Scientist: The target is FMN reductase/FAD reductase [NAD(P)H] from Bacillales: MKILGISGTITGSKTLIVINKVLEEIKKSNPEVEVELLDLKQYQIQFCDGRPTEDYTGDTAKVIDMISSADGYVIGTPIFQGSFSGVLKNLIDLVPPSAFHHKVMGFAATGGNHLHYLVIENQLKPIAGYLQTFVTPSYIFAQNKQFDSLNRMIDPKLIEDIKLFSHDFSYMFTSLSLNQQPLK

The starting minibinder is: SEGLTPGEREERARRRHEIAMVYFAALDKFIAYFREKRGRMSAQERARWLDSLWEILAQADDLARDDAEVRAGVEAHRPIIDQLQRENDALN

Predicted complex (target, then binder):
């Protein structure tokens, strides 16, 4: 079984750092689970333009396959202009909705002020409902002030939130795991 | 089930039944967890846990077509989750 960590930014560091730490905590507690990080700096992904999924090539096709083949997702996004990132929306748009069905999603948001925690509740969770996924009850909201100037996590609250999130995600993921064979 | 052979329909039914049994086992675990931990959760955390329980039940209910054991499992869990929801509503 494989968990894919998705960092919903190309150049940002804090989102990638949070998601990587979540994957480390999951792997530590669940050595049998495969974890993989999707770092978009390594790929050149085109915008979804409405073509059939099989017509994408190159890095776009590769990332579609990485997302489609995962059994569960830990998804991080910076908050841009009151919302989750356009890069994350494009990844969701590229992948057929059926590839997400019956899988577990957990969300983390980074940056922004505390009022942006509602992006997970009011924007991402409804999309996850459309995709027929199971959203973990806990989520992470990491504020810029919880990192130092070298992007190290310095706030014990954030470190503890990551551990609790990772436990809750792992508990839900392993409890709902089916070897993720497609339903017809 | 247009376009499926009898063998393919039987295999689909077996897989759907197996999935539903996994969901009921997960519901039992999550219900026990929620009961144990809800006193330490915020109102928002409790609401999100209840949403997860309802979503799992809803997906199990989608699998209940033509499977009496799955349907019985859905009907056994529904009042438990409904009671948890009512208890939570009383706290607010």

Colleague: Every structure and binding outcome here is a computed prediction, not a measurement.

Scientist: The binder's Phe30, in helix 1, rests against target Tyr171, Met172, Ser175 and Leu176. Would F30S make a stronger or weaker candidate?

Colleague: Far weaker, the prediction says. No reliable pose emerges, probably because small, polar serine cannot cover that largely hydrophobic patch.

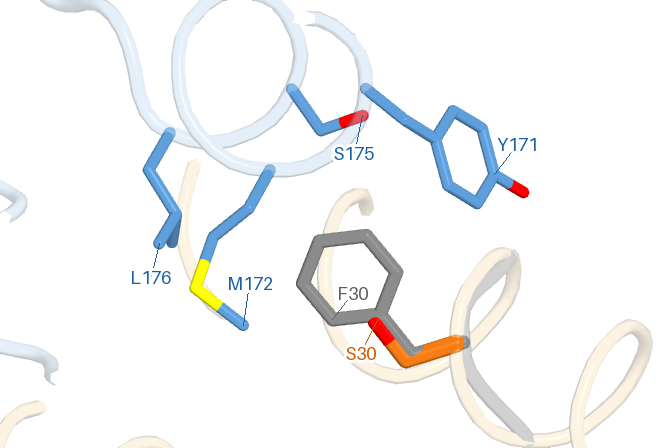
F30S overlaid on the earlier pose, with the old side chain gray, the new orange, and target Tyr171, Met172, Ser175 and Leu176 blue. Each close-up shows one of several predicted models, with close polar atoms joined by dashes; the text counts only contacts that most of the models share.

Scientist: Leu63, in binder helix 2, has no steady target contact. After L63G, is binding more or less avid?

Colleague: Apparently neither; predicted binding holds, and the start remains the running best. Glycine makes no steady contact either, though binder Ile19 loses target Leu178.

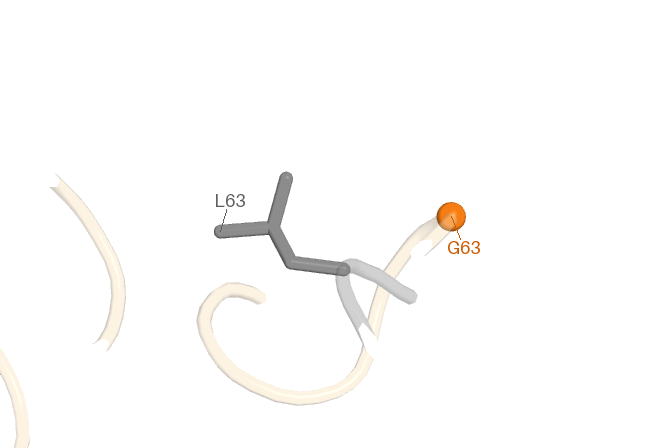
L63G, with the old binder overlaid on the new pose and no target residue close enough to draw.

Scientist: F30M/S52W changes Phe30 and helix 2's Ser52, which hydrogen-bonds to target Val135's backbone. How well does this variant bind?

Colleague: Far less well, by prediction, with no convincing pose. Losing the ring or crowding position 52 could be responsible.

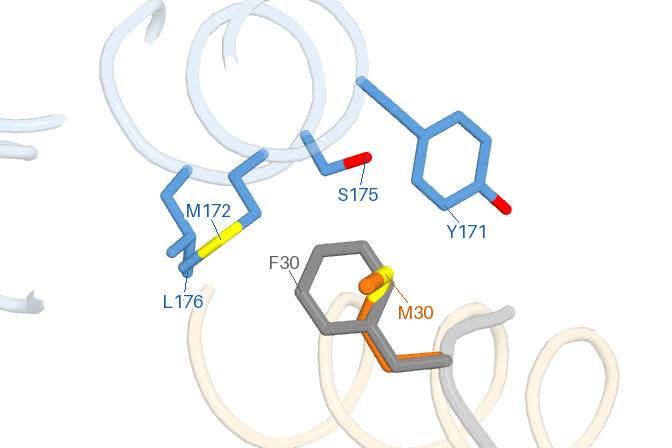
F30M beside target Tyr171, Met172, Ser175 and Leu176.

Scientist: Binder Val22, in helix 1, touches target Leu176 and Leu178. Gain, loss or no change from V22H?

Colleague: A predicted gain, making this the running best. Histidine keeps both contacts and hydrogen-bonds to the backbone of target Ser175, Leu176 and Ser177. Its polar ring seems to suit backbone exposed where the target helix ends, outweighing binder Gln59's lost bond to target Gln132.

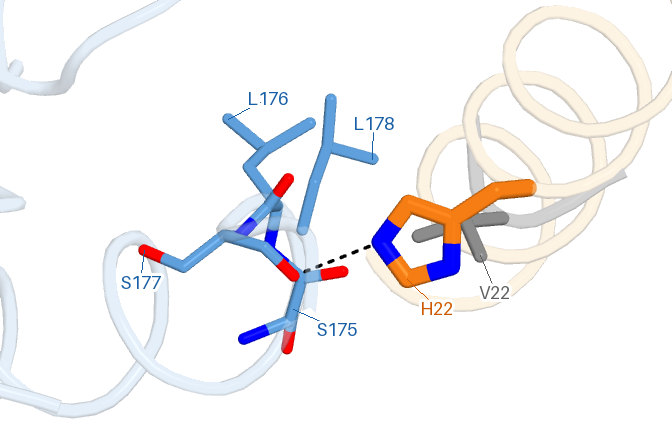
V22H beside target Ser175, Leu176, Ser177 and Leu178.

Scientist: Ile56, in binder helix 2, sits against target Phe134 and Leu176. How would binding shift with I56S?

Colleague: It is expected to weaken sharply. The binder has no dependable placement, suggesting those hydrophobic residues need a nonpolar partner.

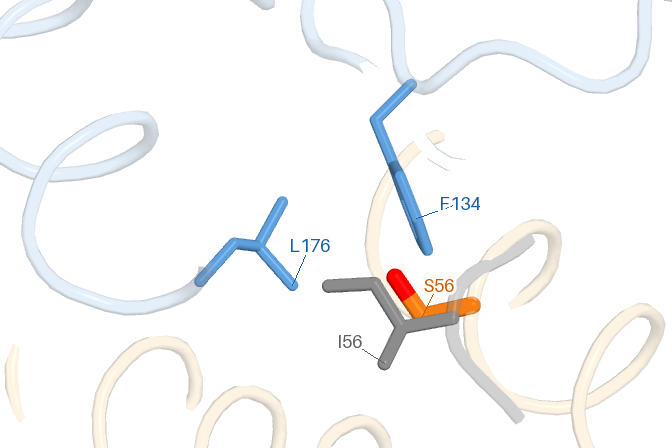
I56S beside target Phe134 and Leu176.

Scientist: A26H/F30I/R48N/I56V alters Phe30 and Ile56, plus Ala26, against target Ser175 and Leu176, and Arg48, against target Pro137 and Tyr139. Stronger or weaker?

Colleague: Far weaker, as modelled. His26 keeps alanine's partners, but Ile30 only grazes target Tyr171, Asn48 loses Tyr139, and Val56 loses Leu176. Thinner packing probably hurts, though no single swap can be blamed.

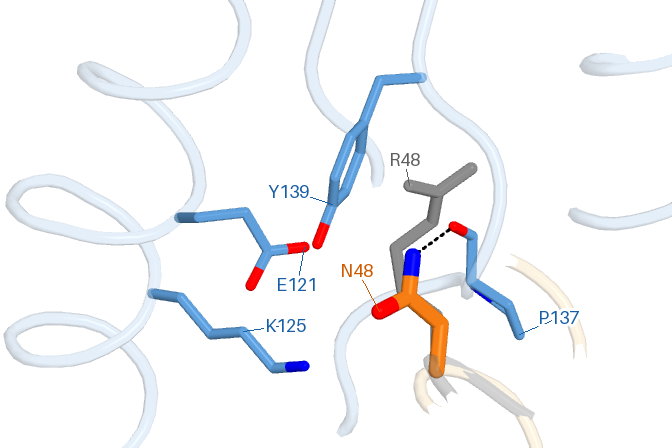
R48N beside target Glu121, Lys125, Pro137 and Tyr139.

Scientist: Binder Ile19 touches target Leu178 and Pro182, Tyr33 touches target His167 and Tyr171, and Asp51 pairs with target Lys125. With Phe30 also replaced, does I19V/F30K/Y33F/D51N bind more or less avidly?

Colleague: Much less avidly, by prediction, and without a credible pose. Lysine's charge on the hydrophobic patch is one plausible cause.

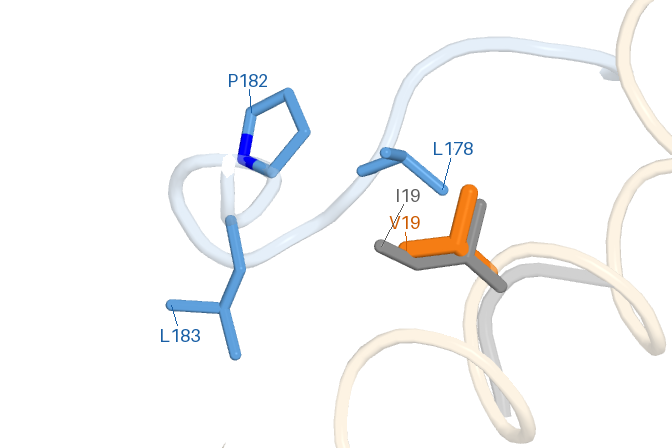
I19V overlaid on the earlier pose, beside target Leu178, Pro182 and Leu183.

Scientist: Binder Arg48 and Ser52 bond to the target backbone at Pro137 and Val135. How well does R48Q/S52A bind?

Colleague: About as well as before in the prediction, so it isn't kept. Gln48 retains its packing and hydrogen-bonds to target Glu121, perhaps offsetting the lost backbone bonds. Ala52 only brushes the target.

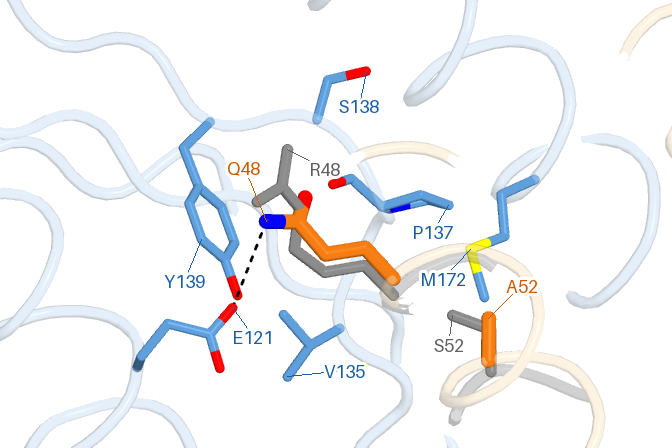
R48Q/S52A beside target Glu121, Val135, Pro137, Tyr139 and Met172.

Scientist: Binder Lys29 skims target Tyr171 and Ser175, while Gln59 bonds to target His102 and touches Phe134. Gain, loss or no change from K29L/Q59N?

Colleague: A large predicted loss. Leu29's backbone bonds to Tyr171, and the shorter Asn59 keeps Phe134 but misses His102. These contacts hardly explain so large a drop.

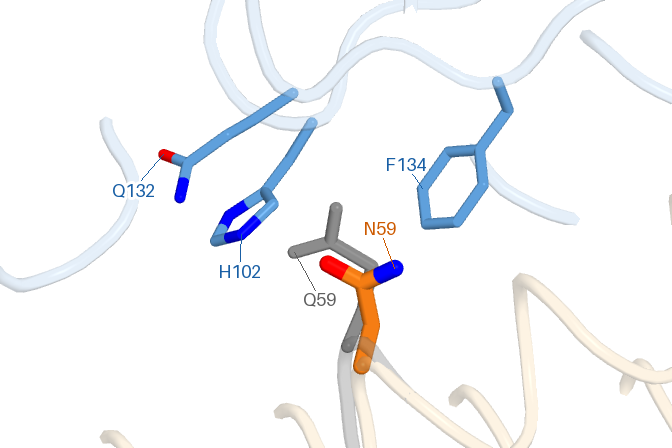
Q59N beside target His102, Gln132 and Phe134.

Scientist: A20L/H22N/Y23R/Q59N changes His22 and Gln59, along with Ala20, which has no steady contact, and Tyr23, which meets target His102, Phe134 and Leu176. How would binding shift?

Colleague: It is predicted to weaken. Asn22 trades histidine's contacts for target Asn179, and Arg23 loses Leu176 and the His102 hydrogen bond. Positions 20 and 59 behave as before, so uncovering the target's leucines may be the cost.

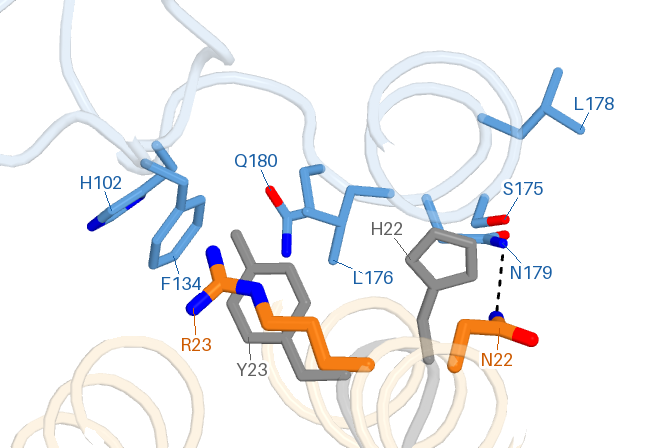
H22N/Y23R beside target His102, Phe134, Leu176, Leu178 and Asn179.

Scientist: Glu45, in binder helix 2, hardly reaches target Leu164, and Gln59 bonds to target His102. Is E45Y/Q59V a stronger or weaker candidate?

Colleague: Stronger, by prediction, and both swaps join the running best. Tyr45 lies against target Pro137, Ser138, Leu164 and Asp168, hydrogen-bonding to the last. Val59 gives up its bond but nestles against target His102 and Phe134. The added packing probably helps.

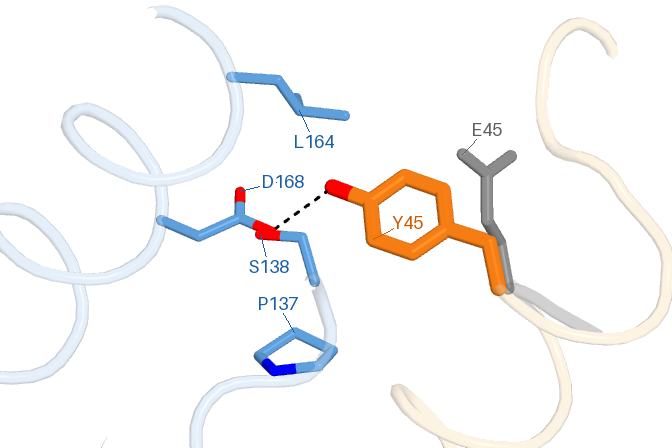
E45Y beside target Pro137, Ser138, Leu164 and Asp168.

Scientist: Binder Phe30 still covers the patch around target Met172. Is binding more or less avid after F30L?

Colleague: Less avid, as computed. Leucine reaches the same residues, but presumably fills the space less well than a broad ring. Binder Arg15 and Arg16 also lose contacts with the target's tail.

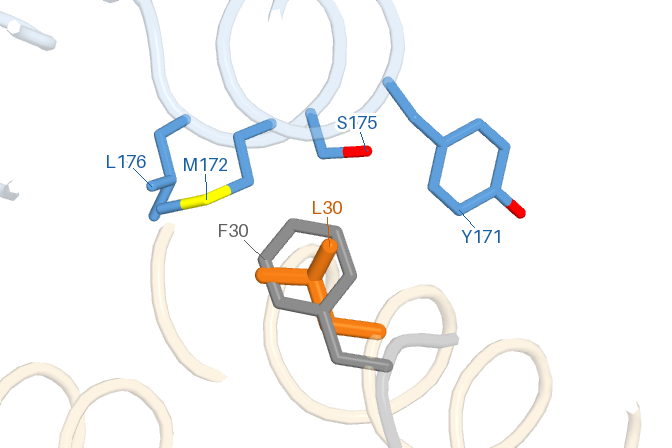
F30L beside target Tyr171, Met172, Ser175 and Leu176.

Scientist: Binder Arg12 grazes target Leu183 and Lys184, Tyr23 and Glu55 touch target Phe134, and Ser52 bonds to target Val135. How well does R12N/Y23F/S52V/E55S bind?

Colleague: Better, the prediction suggests, so it becomes the running best. Phe23 contacts target His102, Phe134, Leu176 and Leu178, and Val52 meets target Pro137 and Met172, while Ser55 scarcely reaches Phe134. Asn12 bonds to the backbone of target Lys184, which gains a salt bridge with binder Glu8. Both nonpolar packing and a hold on the tail may contribute.

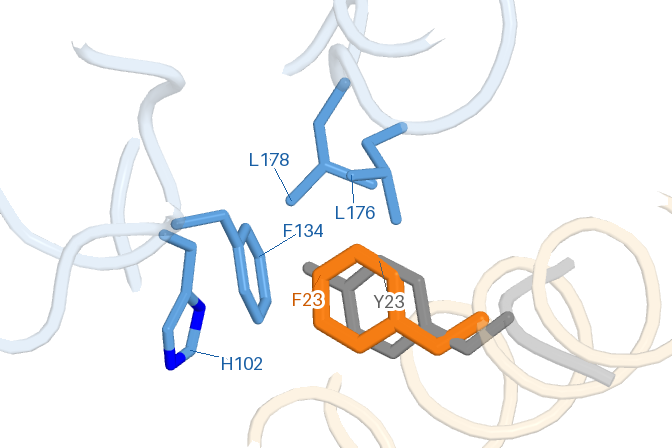
Y23F beside target His102, Phe134, Leu176 and Leu178.

Scientist: Binder Arg48 now pairs with target Glu121 besides touching Pro137 and Tyr139; Pro79, in binder helix 3, has no steady contact. Gain, loss or no change from R48G/P79A?

Colleague: No predicted change, so neither swap is kept. Gly48 just brushes Pro137, and Ala79 stays off the interface. Arginine's contacts apparently add little overall.

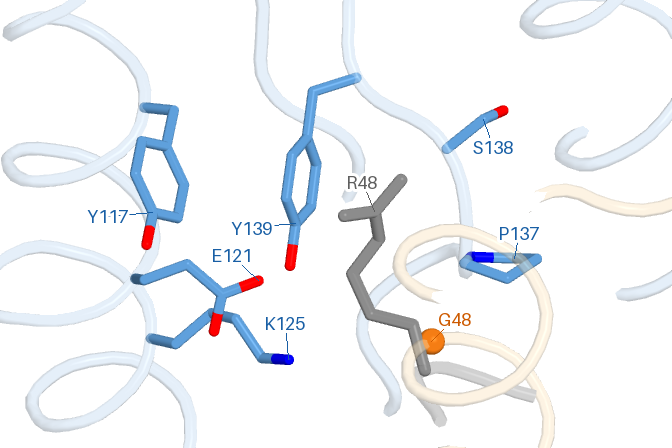
R48G beside target Glu121, Lys125, Pro137 and Tyr139.

Scientist: Binder Phe23 and Ala26 share target Leu176, Tyr33 touches target His167 and Tyr171, and Asp51 pairs with target Lys125. How would F23Y/A26L/Y33S/D51S shift binding?

Colleague: It is expected to weaken greatly. Tyr23 loses target His102 and Leu178, and both serines make only glancing contact. Leu26 keeps alanine's partners, but its bulk might displace binder His22, which loses bonds to target Leu176 and Ser177.

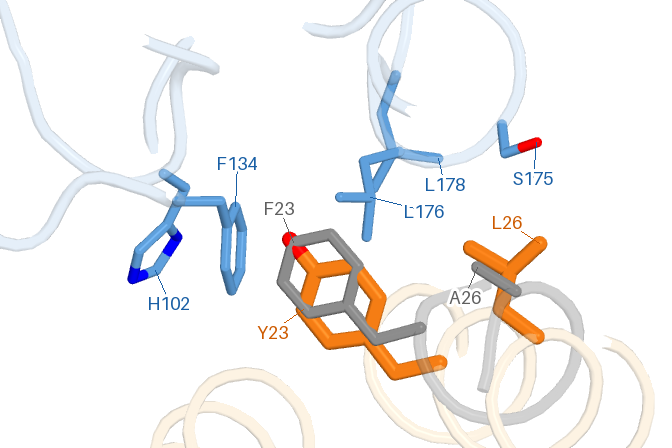
F23Y/A26L beside target His102, Phe134, Ser175, Leu176 and Leu178.

Scientist: Binder Ile19 touches target Leu178 and Leu183, and Tyr45 bonds to target Asp168. Would I19V/Y45F be stronger or weaker?

Colleague: Weaker, as modelled. Val19 keeps both leucines, while Phe45 retains only target Pro137. The hydroxyl may hold the ring in place, though the valine could also matter.

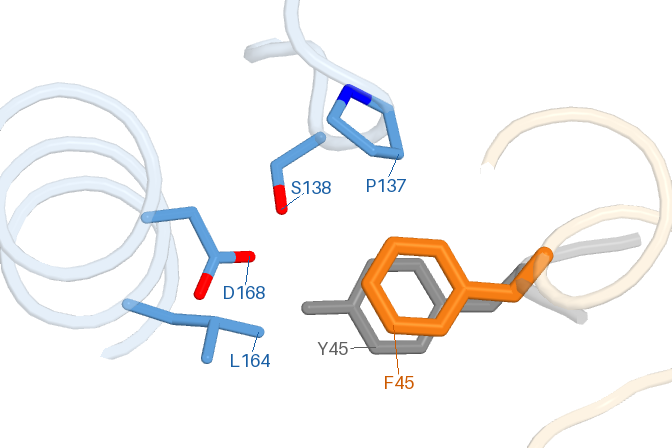
Y45F beside target Pro137, Ser138, Leu164 and Asp168.

Scientist: Binder Arg15 bonds to the backbone of target Gln181 and Pro182, and Trp49 lies against target Pro137 and Tyr171. Does R15M/W49R bind more or less avidly?

Colleague: Less avidly, by prediction. Met15 still touches the tail but cannot donate those hydrogen bonds. Arg49 loses Tyr171 and forms a salt bridge with target Asp168, apparently too little compensation.

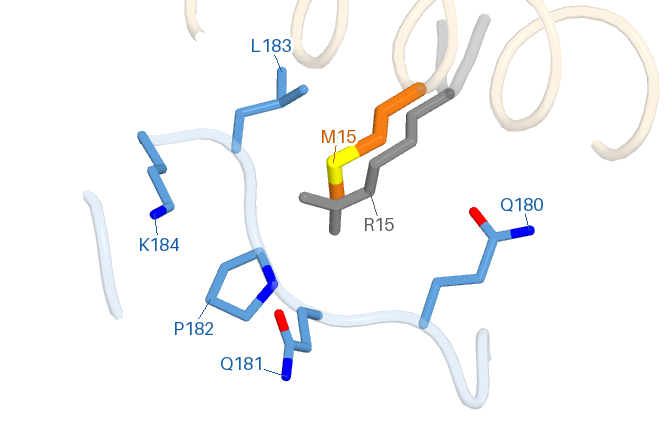
R15M beside target Gln180, Gln181, Pro182, Leu183 and Lys184.

Scientist: Which design is best overall?

Colleague: The one carrying R12N/V22H/Y23F/E45Y/S52V/E55S/Q59V, predicted to bind far better than the start: SEGLTPGEREENARRRHEIAMHFFAALDKFIAYFREKRGRMSAQYRARWLDVLWSILAVADDLARDDAEVRAGVEAHRPIIDQLQRENDALN

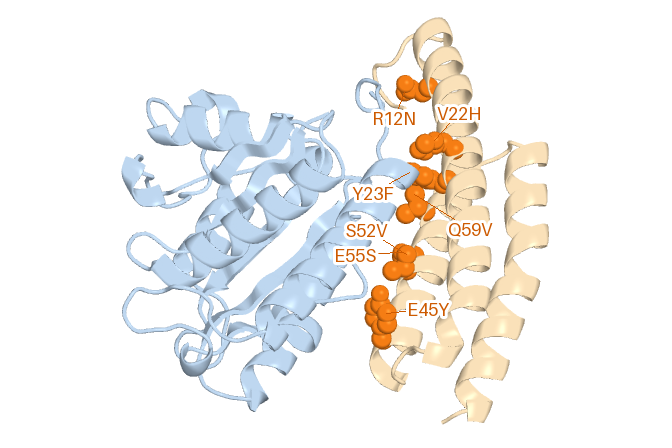
The final complex, with the target pale blue, the binder pale orange and side chains that differ from the start as orange spheres.

Scientist: What does this target want from a binder?

Colleague: The predictions favor hydrophobic cover for target Phe134, Tyr171, Met172 and Leu176, most clearly from binder Phe30 and Ile56, with His22 bonding to the nearby target backbone. Combined swaps also support, less directly, an aromatic Phe23, compact nonpolar Val52 and Val59, a Tyr45 whose hydroxyl can reach target Asp168, and hydrogen bonds from Asn12 and Arg15 to the target's tail. Binder positions 48, 63 and 79 look tolerant.

The predictions argue against small polar residues at binder positions 30 and 56, and even leucine falls short at 30. Bulk at 26 and losing Asp51's salt bridge are also suspect, though both appear only alongside other swaps.